# A nanobody against a trypanosomatid calpain-like peptidase

Picture an aspartate on a strand, offering its charged oxygens beside an arginine and a tyrosine. It belongs to our target, a putative calpain-like cysteine peptidase from Trypanosomatidae. The structures and binding effects we will see are calculated, and only experiments could confirm them.

Here is the target: MGGSNSTNRKIIYKNGRPTFKGDEVVKGFERDNGLLFRIVKRKKGHQTWAFYNDTTQYNMRINVTFAAGCELTALGHTKVVKGERGEWVATVVVMPGKTEMFVEGKIEGFKSNMDAYPVMSDGNGNRLAAGGAVAN

And here is the starting nanobody, our first running best: QVQLQESGGGLVQPGGSLRLSCAASGSVSSIYTMGWYRQAPGKQREPVAISFSDGSTKYAEPVKGRFTISRDNAQNKVYLQMNSLKPEDTAVYYCWLFDVGSERFSWGQGTQVTVSS

Modelled complex:
Amino acid sequence: MGGSNSTNRKIIYKNGRPTFKGDEVVKGFERDNGLLFRIVKRKKGHQTWAFYNDTTQYNMRINVTFAAGCELTALGHTKVVKGERGEWVATVVVMPGKTEMFVEGKIEGFKSNMDAYPVMSDGNGNRLAAGGAVAN
Amino acid sequence: QVQLQESGGGLVQPGGSLRLSCAASGSVSSIYTMGWYRQAPGKQREPVAISFSDGSTKYAEPVKGRFTISRDNAQNKVYLQMNSLKPEDTAVYYCWLFDVGSERFSWGQGTQVTVSS
Repeated sequence: MGGSNSTNRKIIYKNGRPTFKGDEVVKGFERDNGLLFRIVKRKKGHQTWAFYNDTTQYNMRINVTFAAGCELTALGHTKVVKGERGEWVATVVVMPGKTEMFVEGKIEGFKSNMDAYPVMSDGNGNRLAAGGAVAN
Repeated sequence: QVQLQESGGGLVQPGGSLRLSCAASGSVSSIYTMGWYRQAPGKQREPVAISFSDGSTKYAEPVKGRFTISRDNAQNKVYLQMNSLKPEDTAVYYCWLFDVGSERFSWGQGTQVTVSS
């Protein structure tokens, strides 16, 4: 069951804050402050998930496969499709500094995959954030 | 630390094909995303193709249907098969890698592709 890890750990945001308040915040990555944060609000068998991207230079691609027994509603910009074995696959991209509402419903089991890839340009005129950075 | 080495660039006629390779070496985890960017003289760098860690791909609109990204996880290599090449594909092509395990980006030095009639 994909629950909270480090639920009593202090969460420190470096580049803003999420626009969704939940009961639980789970780090997406182990390095740094967590970079990406899953925010979960729970209410009697019902969960609402959001993701907050606390970076300035990476898009975060989030892909979660939910067990067939889950009952889900897609939120925000999330795409949800049914897999061949009845599982639900939900995908969203969270841009730097953004909070994306993800899904809500009855969630029992899931497996997540989180990728980062560079933005095309940033606010500093650096169009090669992932590689070949222009020397200033 | 991951190092990337690109190869396979060169001169090719319009309509021709070329295959770029990018080899990752060093401490590469089992889960990573790799991709290609290109930059033509006087233009901004632009994305070309991405191979995500879950096997899905993404292509820039100008190359859809002509370019194919693929990977060999046993050798930690990614390939860009470029078919039906056009003069506007002329650019330096850069490989990059995001290692999900180490949570670090790496990128290559680029390889020149020239398509001339």

We number each chain sequentially, without an antibody scheme. That aspartate is the target's Asp115, and every substitution is in the binder.

## F52D

Phe52, in CDR2, rests against the target's Arg61, Asp115 and Tyr117. With aspartate there, predicted binding is far weaker, and no reliable pose emerges. Losing the ring and placing a negative charge near Asp115 probably both hurt.

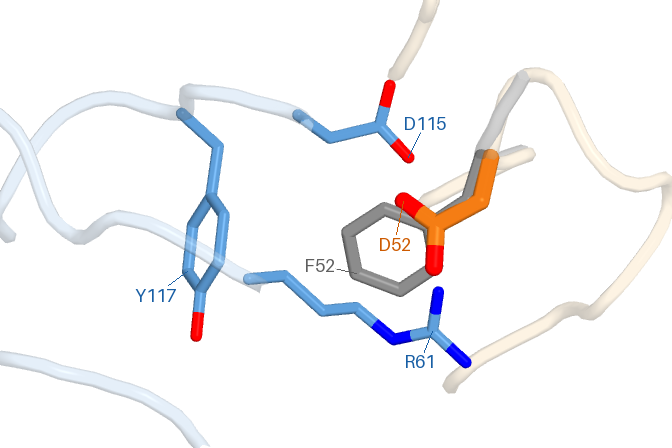
F52D, laid onto the earlier pose by target Arg61, Asp115 and Tyr117, with old side chains gray, new ones orange and target residues blue. Each close-up shows one of several predicted models, with close polar atoms joined by dashes; a bond that most other predictions lack is treated as absent in the text.

## I50N + F52W + W96F

Ile50, Phe52 and CDR3's Trp96 all touch the target's Tyr117. This variant scores below the running best. Both new rings keep their partners, but Asn50 loses contact, and the binder shifts, drawing Phe105 off the target's Tyr117 and Pro118. Thinner packing may explain it.

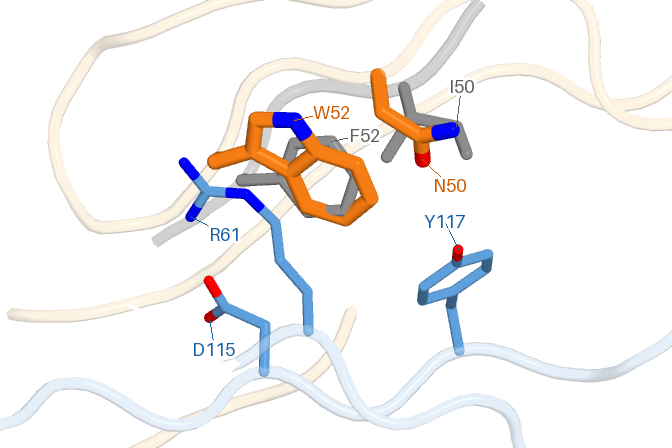
F52W + I50N near target Arg61, Asp115 and Tyr117.

## S53K + W96E + E103Y

Ser53 hydrogen-bonds to the target's Asn113 and Asp115, Trp96 covers its Tyr117 and Pro118, and Glu103 grips its Phe29–Arg31 loop. The predicted effect is strongly negative. With no dependable pose and several anchors altered, we cannot single out a cause.

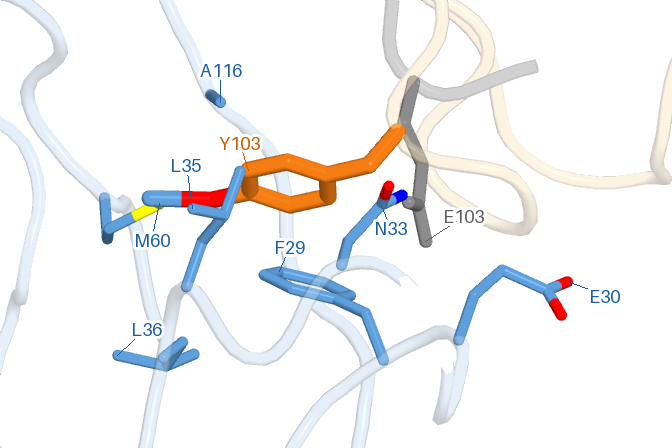
E103Y near target Phe29, Glu30 and Leu35.

## R104A

Arg104, in CDR3, only grazes the target's Arg31. Predicted binding is essentially unchanged. Alanine makes no lasting contact, suggesting that the arginine contributes little. We keep the starting design.

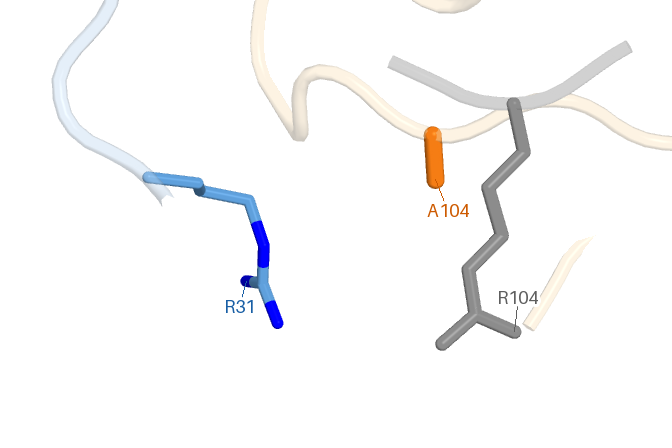
R104A beside target Arg31.

## T33F + F52I + S53D

CDR1's Thr33 and CDR2's Ser53 hydrogen-bond to the target's Asp115, while Phe52 lies against it. The modelled interaction gets much weaker, leaving no trustworthy pose. Removing both hydroxyls and adding a like charge could account for that.

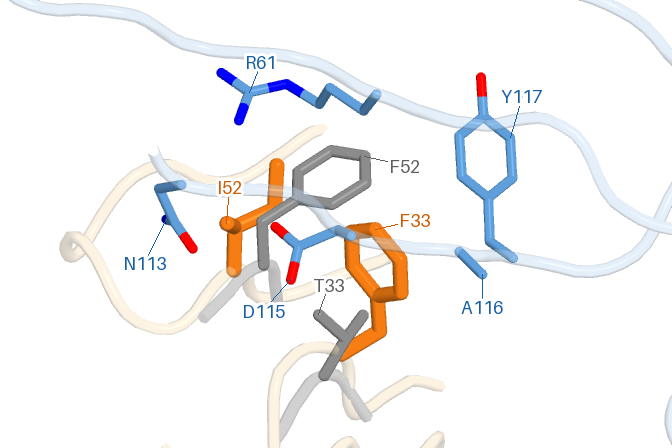
F52I + T33F, laid onto the earlier pose near target Arg61, Asp115 and Tyr117.

## V28I + I31S + S56W

Val28 and Ile31 in CDR1 have no steady partners; Ser56 in CDR2 hydrogen-bonds to the target's Arg61. Predicted binding is improved, and this becomes the running best. Ile28 stays clear, Ser31 brushes the target's Asn113, and Trp56 leans on Arg61. Aromatic rings suit arginine's flat, charged end, though the credit could lie elsewhere in the trio.

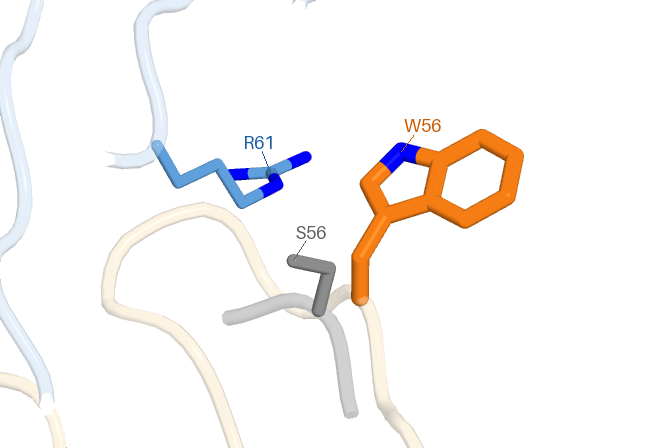
S56W beside target Arg61.

## S53Q

Ser53 donates its hydroxyl to hydrogen bonding with the target's Asn113 and Asp115. Glutamine scores far below it. The longer side chain merely skims target Arg61 and Asp115, and the binder moves, separating its Phe52 from Asp115. Polarity alone seems insufficient; length apparently matters too.

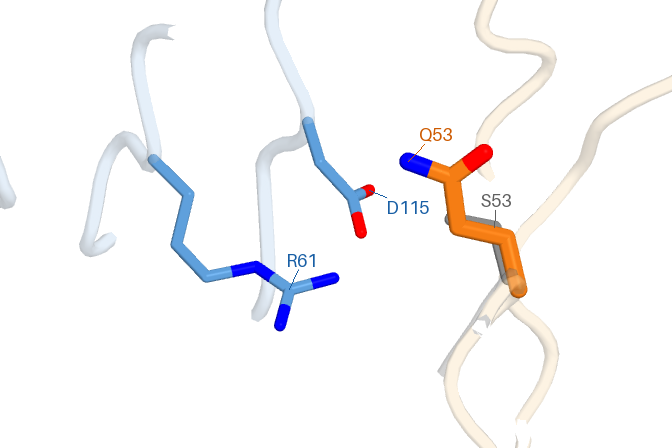
S53Q near target Arg61 and Asp115, with the old binder laid onto the new pose.

## T33S + D54S + F105L

Thr33 bonds to the target's Asp115, Asp54 forms a salt bridge with its Arg61, and CDR3's Phe105 covers its Tyr58 and Ala116–Pro118. Predicted binding is sharply reduced. In a shifted pose, Ser33 keeps its bond, Ser54 loses the bridge, and Leu105 retains only Tyr58 and Pro118. The missing charge pair is one suspect.

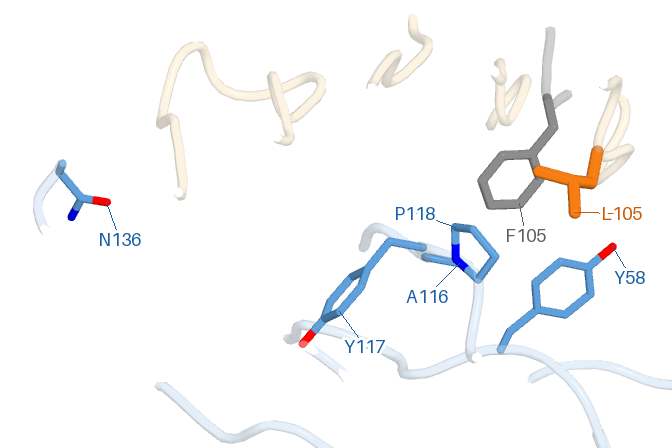
F105L near target Tyr58, Ala116, Tyr117 and Pro118.

## K58L

The binder's Lys58, in CDR2, lightly touches the target's Tyr117. Leucine scores about level, so lysine stays. The pose adjusts, with Leu58 meeting target Ala129 and Ala130, and binder Pro47 meeting target Leu128. These extra contacts bring no evident predicted gain.

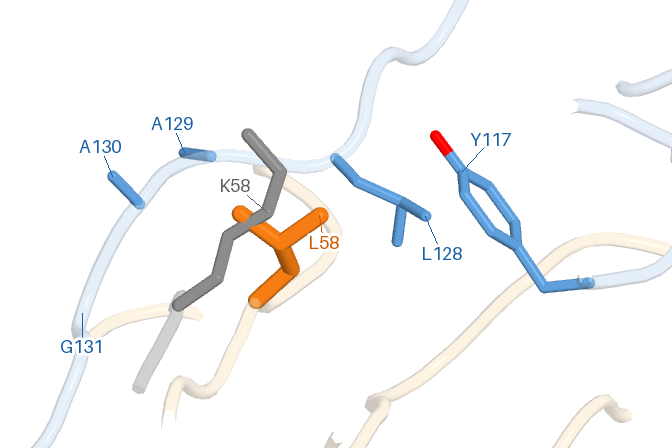
K58L near target Tyr117, Ala129 and Ala130.

## I50T + D54W + F105V

Ile50 and Phe105 touch the target's Tyr117, and Asp54 pairs with its Arg61. The modelled interaction gets far weaker, with no convincing pose. Again the bridging aspartate is gone, but shrinking two hydrophobic side chains may also contribute.

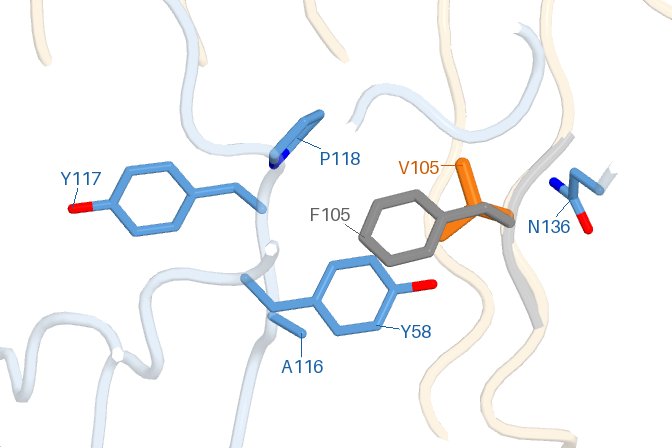
F105V, laid onto the earlier pose near target Tyr58, Tyr117 and Pro118.

## T33H

Thr33 offers a hydroxyl to the target's Asp115. Histidine's predicted effect is heavily negative, and the pose becomes uncertain. Histidine can donate hydrogen bonds too, so its bulk or geometry is the likely problem.

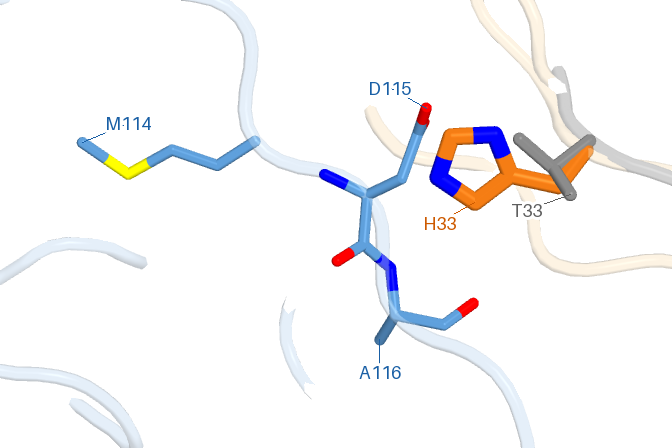
T33H, laid onto the earlier pose beside target Asp115.

## S31G + F52I + E103Q

The binder's Ser31 brushes target Asn113, Phe52 spans target Arg61, Asp115 and Tyr117, and Glu103 bonds to the backbone of target Glu30 and Arg31. This variant scores far below the running best. The binder shifts: Gly31 loses contact, Ile52 keeps only Asp115, and Gln103 lies against target Phe29 and Leu35 without those bonds. Both CDR2 and CDR3 appear to loosen.

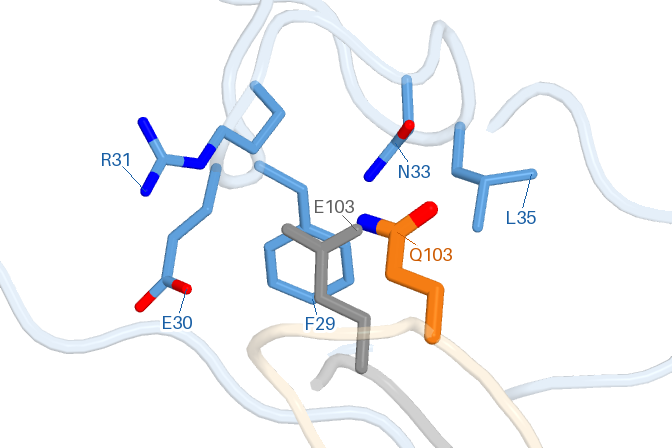
E103Q near target Phe29, Glu30, Arg31 and Leu35.

## F98Y + E103D + R104N

In CDR3, Phe98 touches the target's Phe29, Asp115 and Ala116, Glu103 holds its loop, and Arg104 grazes its Arg31. Predicted binding is much weaker. After a shift, Tyr98 keeps only Ala116, Asp103 just skims target Tyr58, and Asn104 is free. Aspartate may be too short to reach the loop, although the added hydroxyl on Tyr98 could also interfere.

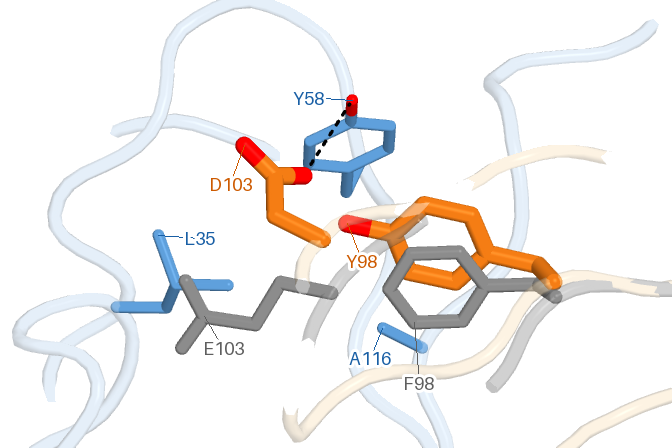
E103D + F98Y near target Leu35, Tyr58 and Ala116, with the old binder laid onto the new pose.

## F105L

Phe105 lies across the target's Tyr58, Ala116, Tyr117 and Pro118. The predicted effect is positive, and we carry leucine forward. It touches only Tyr58 and Pro118, but the binder resettles. Some contacts go, while framework Tyr37 bonds to the Pro118 backbone and binder Lys58 bonds to Tyr117. A smaller side chain may allow better seating. This also points to T33S or D54S as the trouble in the earlier combination.

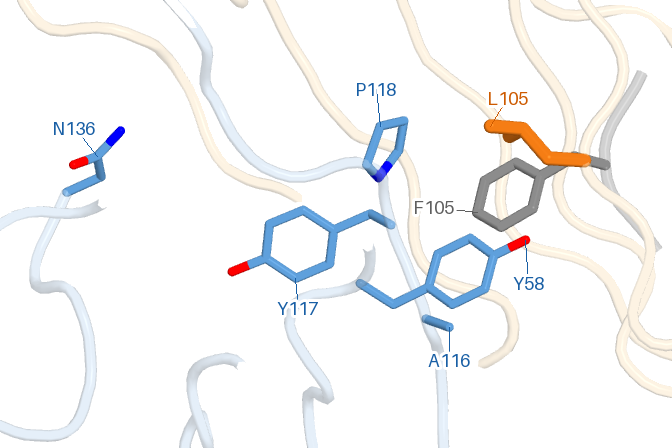
F105L among target Tyr58, Ala116, Tyr117 and Pro118.

## F52H + S53P + L105I

Phe52 and Ser53 flank the target's Asp115, while Leu105 meets its Tyr58 and Pro118. Predicted binding is greatly reduced. His52 bonds to Asp115 and Ile105 keeps leucine's partners, but Pro53 loses serine's hydrogen bonds. Proline has neither a hydroxyl nor a backbone NH, making it the likeliest cause.

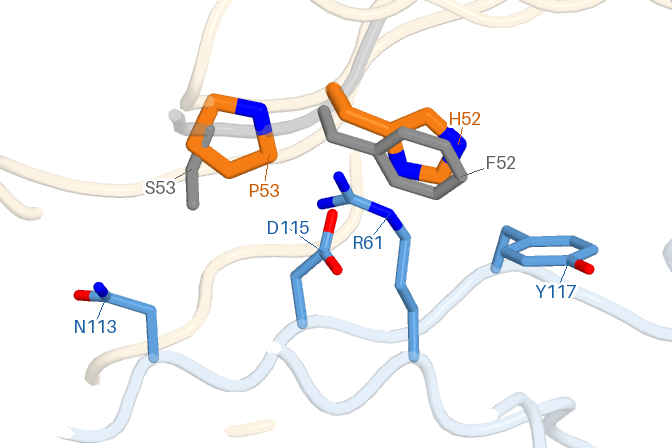
F52H + S53P near target Arg61, Asn113, Asp115 and Tyr117.

## W56S + K58Q + L105R

Trp56 leans on the target's Arg61, Lys58 bonds to its Tyr117, and Leu105 touches its Tyr58 and Pro118. The modelled interaction gets stronger, and we keep these substitutions. Ser56 regains its bond to Arg61, Gln58 preserves the Tyr117 bond, and Arg105 forms a salt bridge with target Asp32 while still resting on Tyr58. The pose shifts, bringing framework Gln44 and Arg45 to target Ser121. The bridge plausibly helps, but nothing isolates it.

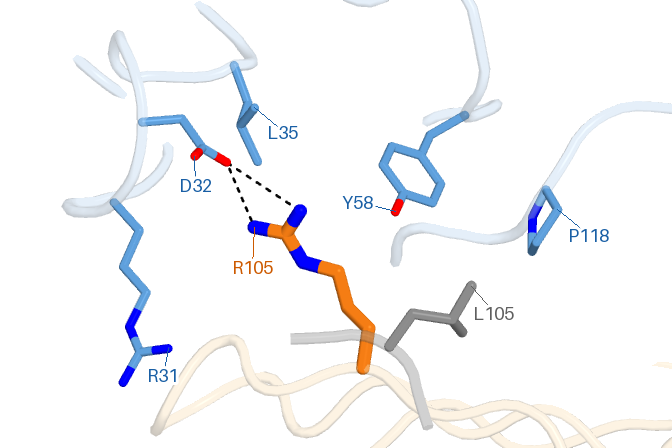
L105R near target Asp32, Tyr58 and Pro118.

## What this target wants

That variant is the overall best. It carries V28I + I31S + K58Q + F105R, scores far above the start, and has a confidently modelled interface.

Its sequence is: QVQLQESGGGLVQPGGSLRLSCAASGSISSSYTMGWYRQAPGKQREPVAISFSDGSTQYAEPVKGRFTISRDNAQNKVYLQMNSLKPEDTAVYYCWLFDVGSERRSWGQGTQVTVSS

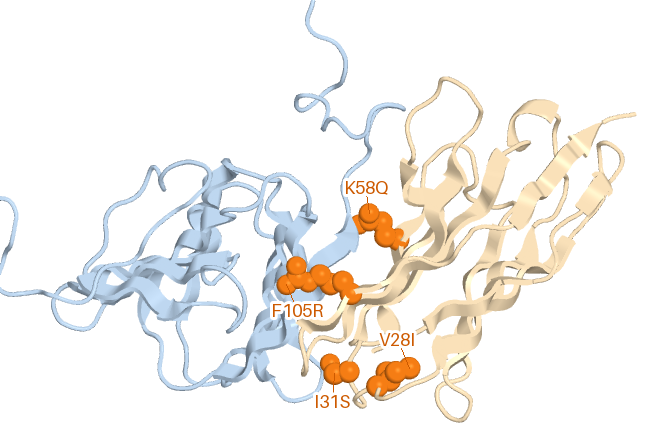
The final complex, target pale blue and binder pale orange, with side chains that differ from the start as orange spheres.

The predictions favor small hydroxyl side chains, Thr33 and Ser53, facing the target's Asp115. They favor Phe52 and Ile50 against its Tyr117, and Asp54 opposite its Arg61. In CDR3, they favor keeping Trp96 on target Pro118, Phe98 on target Phe29, and Glu103 reaching the loop backbone, though these were only changed in combinations. Framework Tyr37 and residues 44–47 extend the interface along target Pro118–Ser121.

Binder positions 56, 58 and 104 look more tolerant. At 105, leucine is preferred to phenylalanine, and arginine can reach target Asp32 while retaining some packing.

Above all, the predictions argue against larger side chains at 33 or 53, an acid at 52, and giving up the acidic reach of Asp54 or Glu103.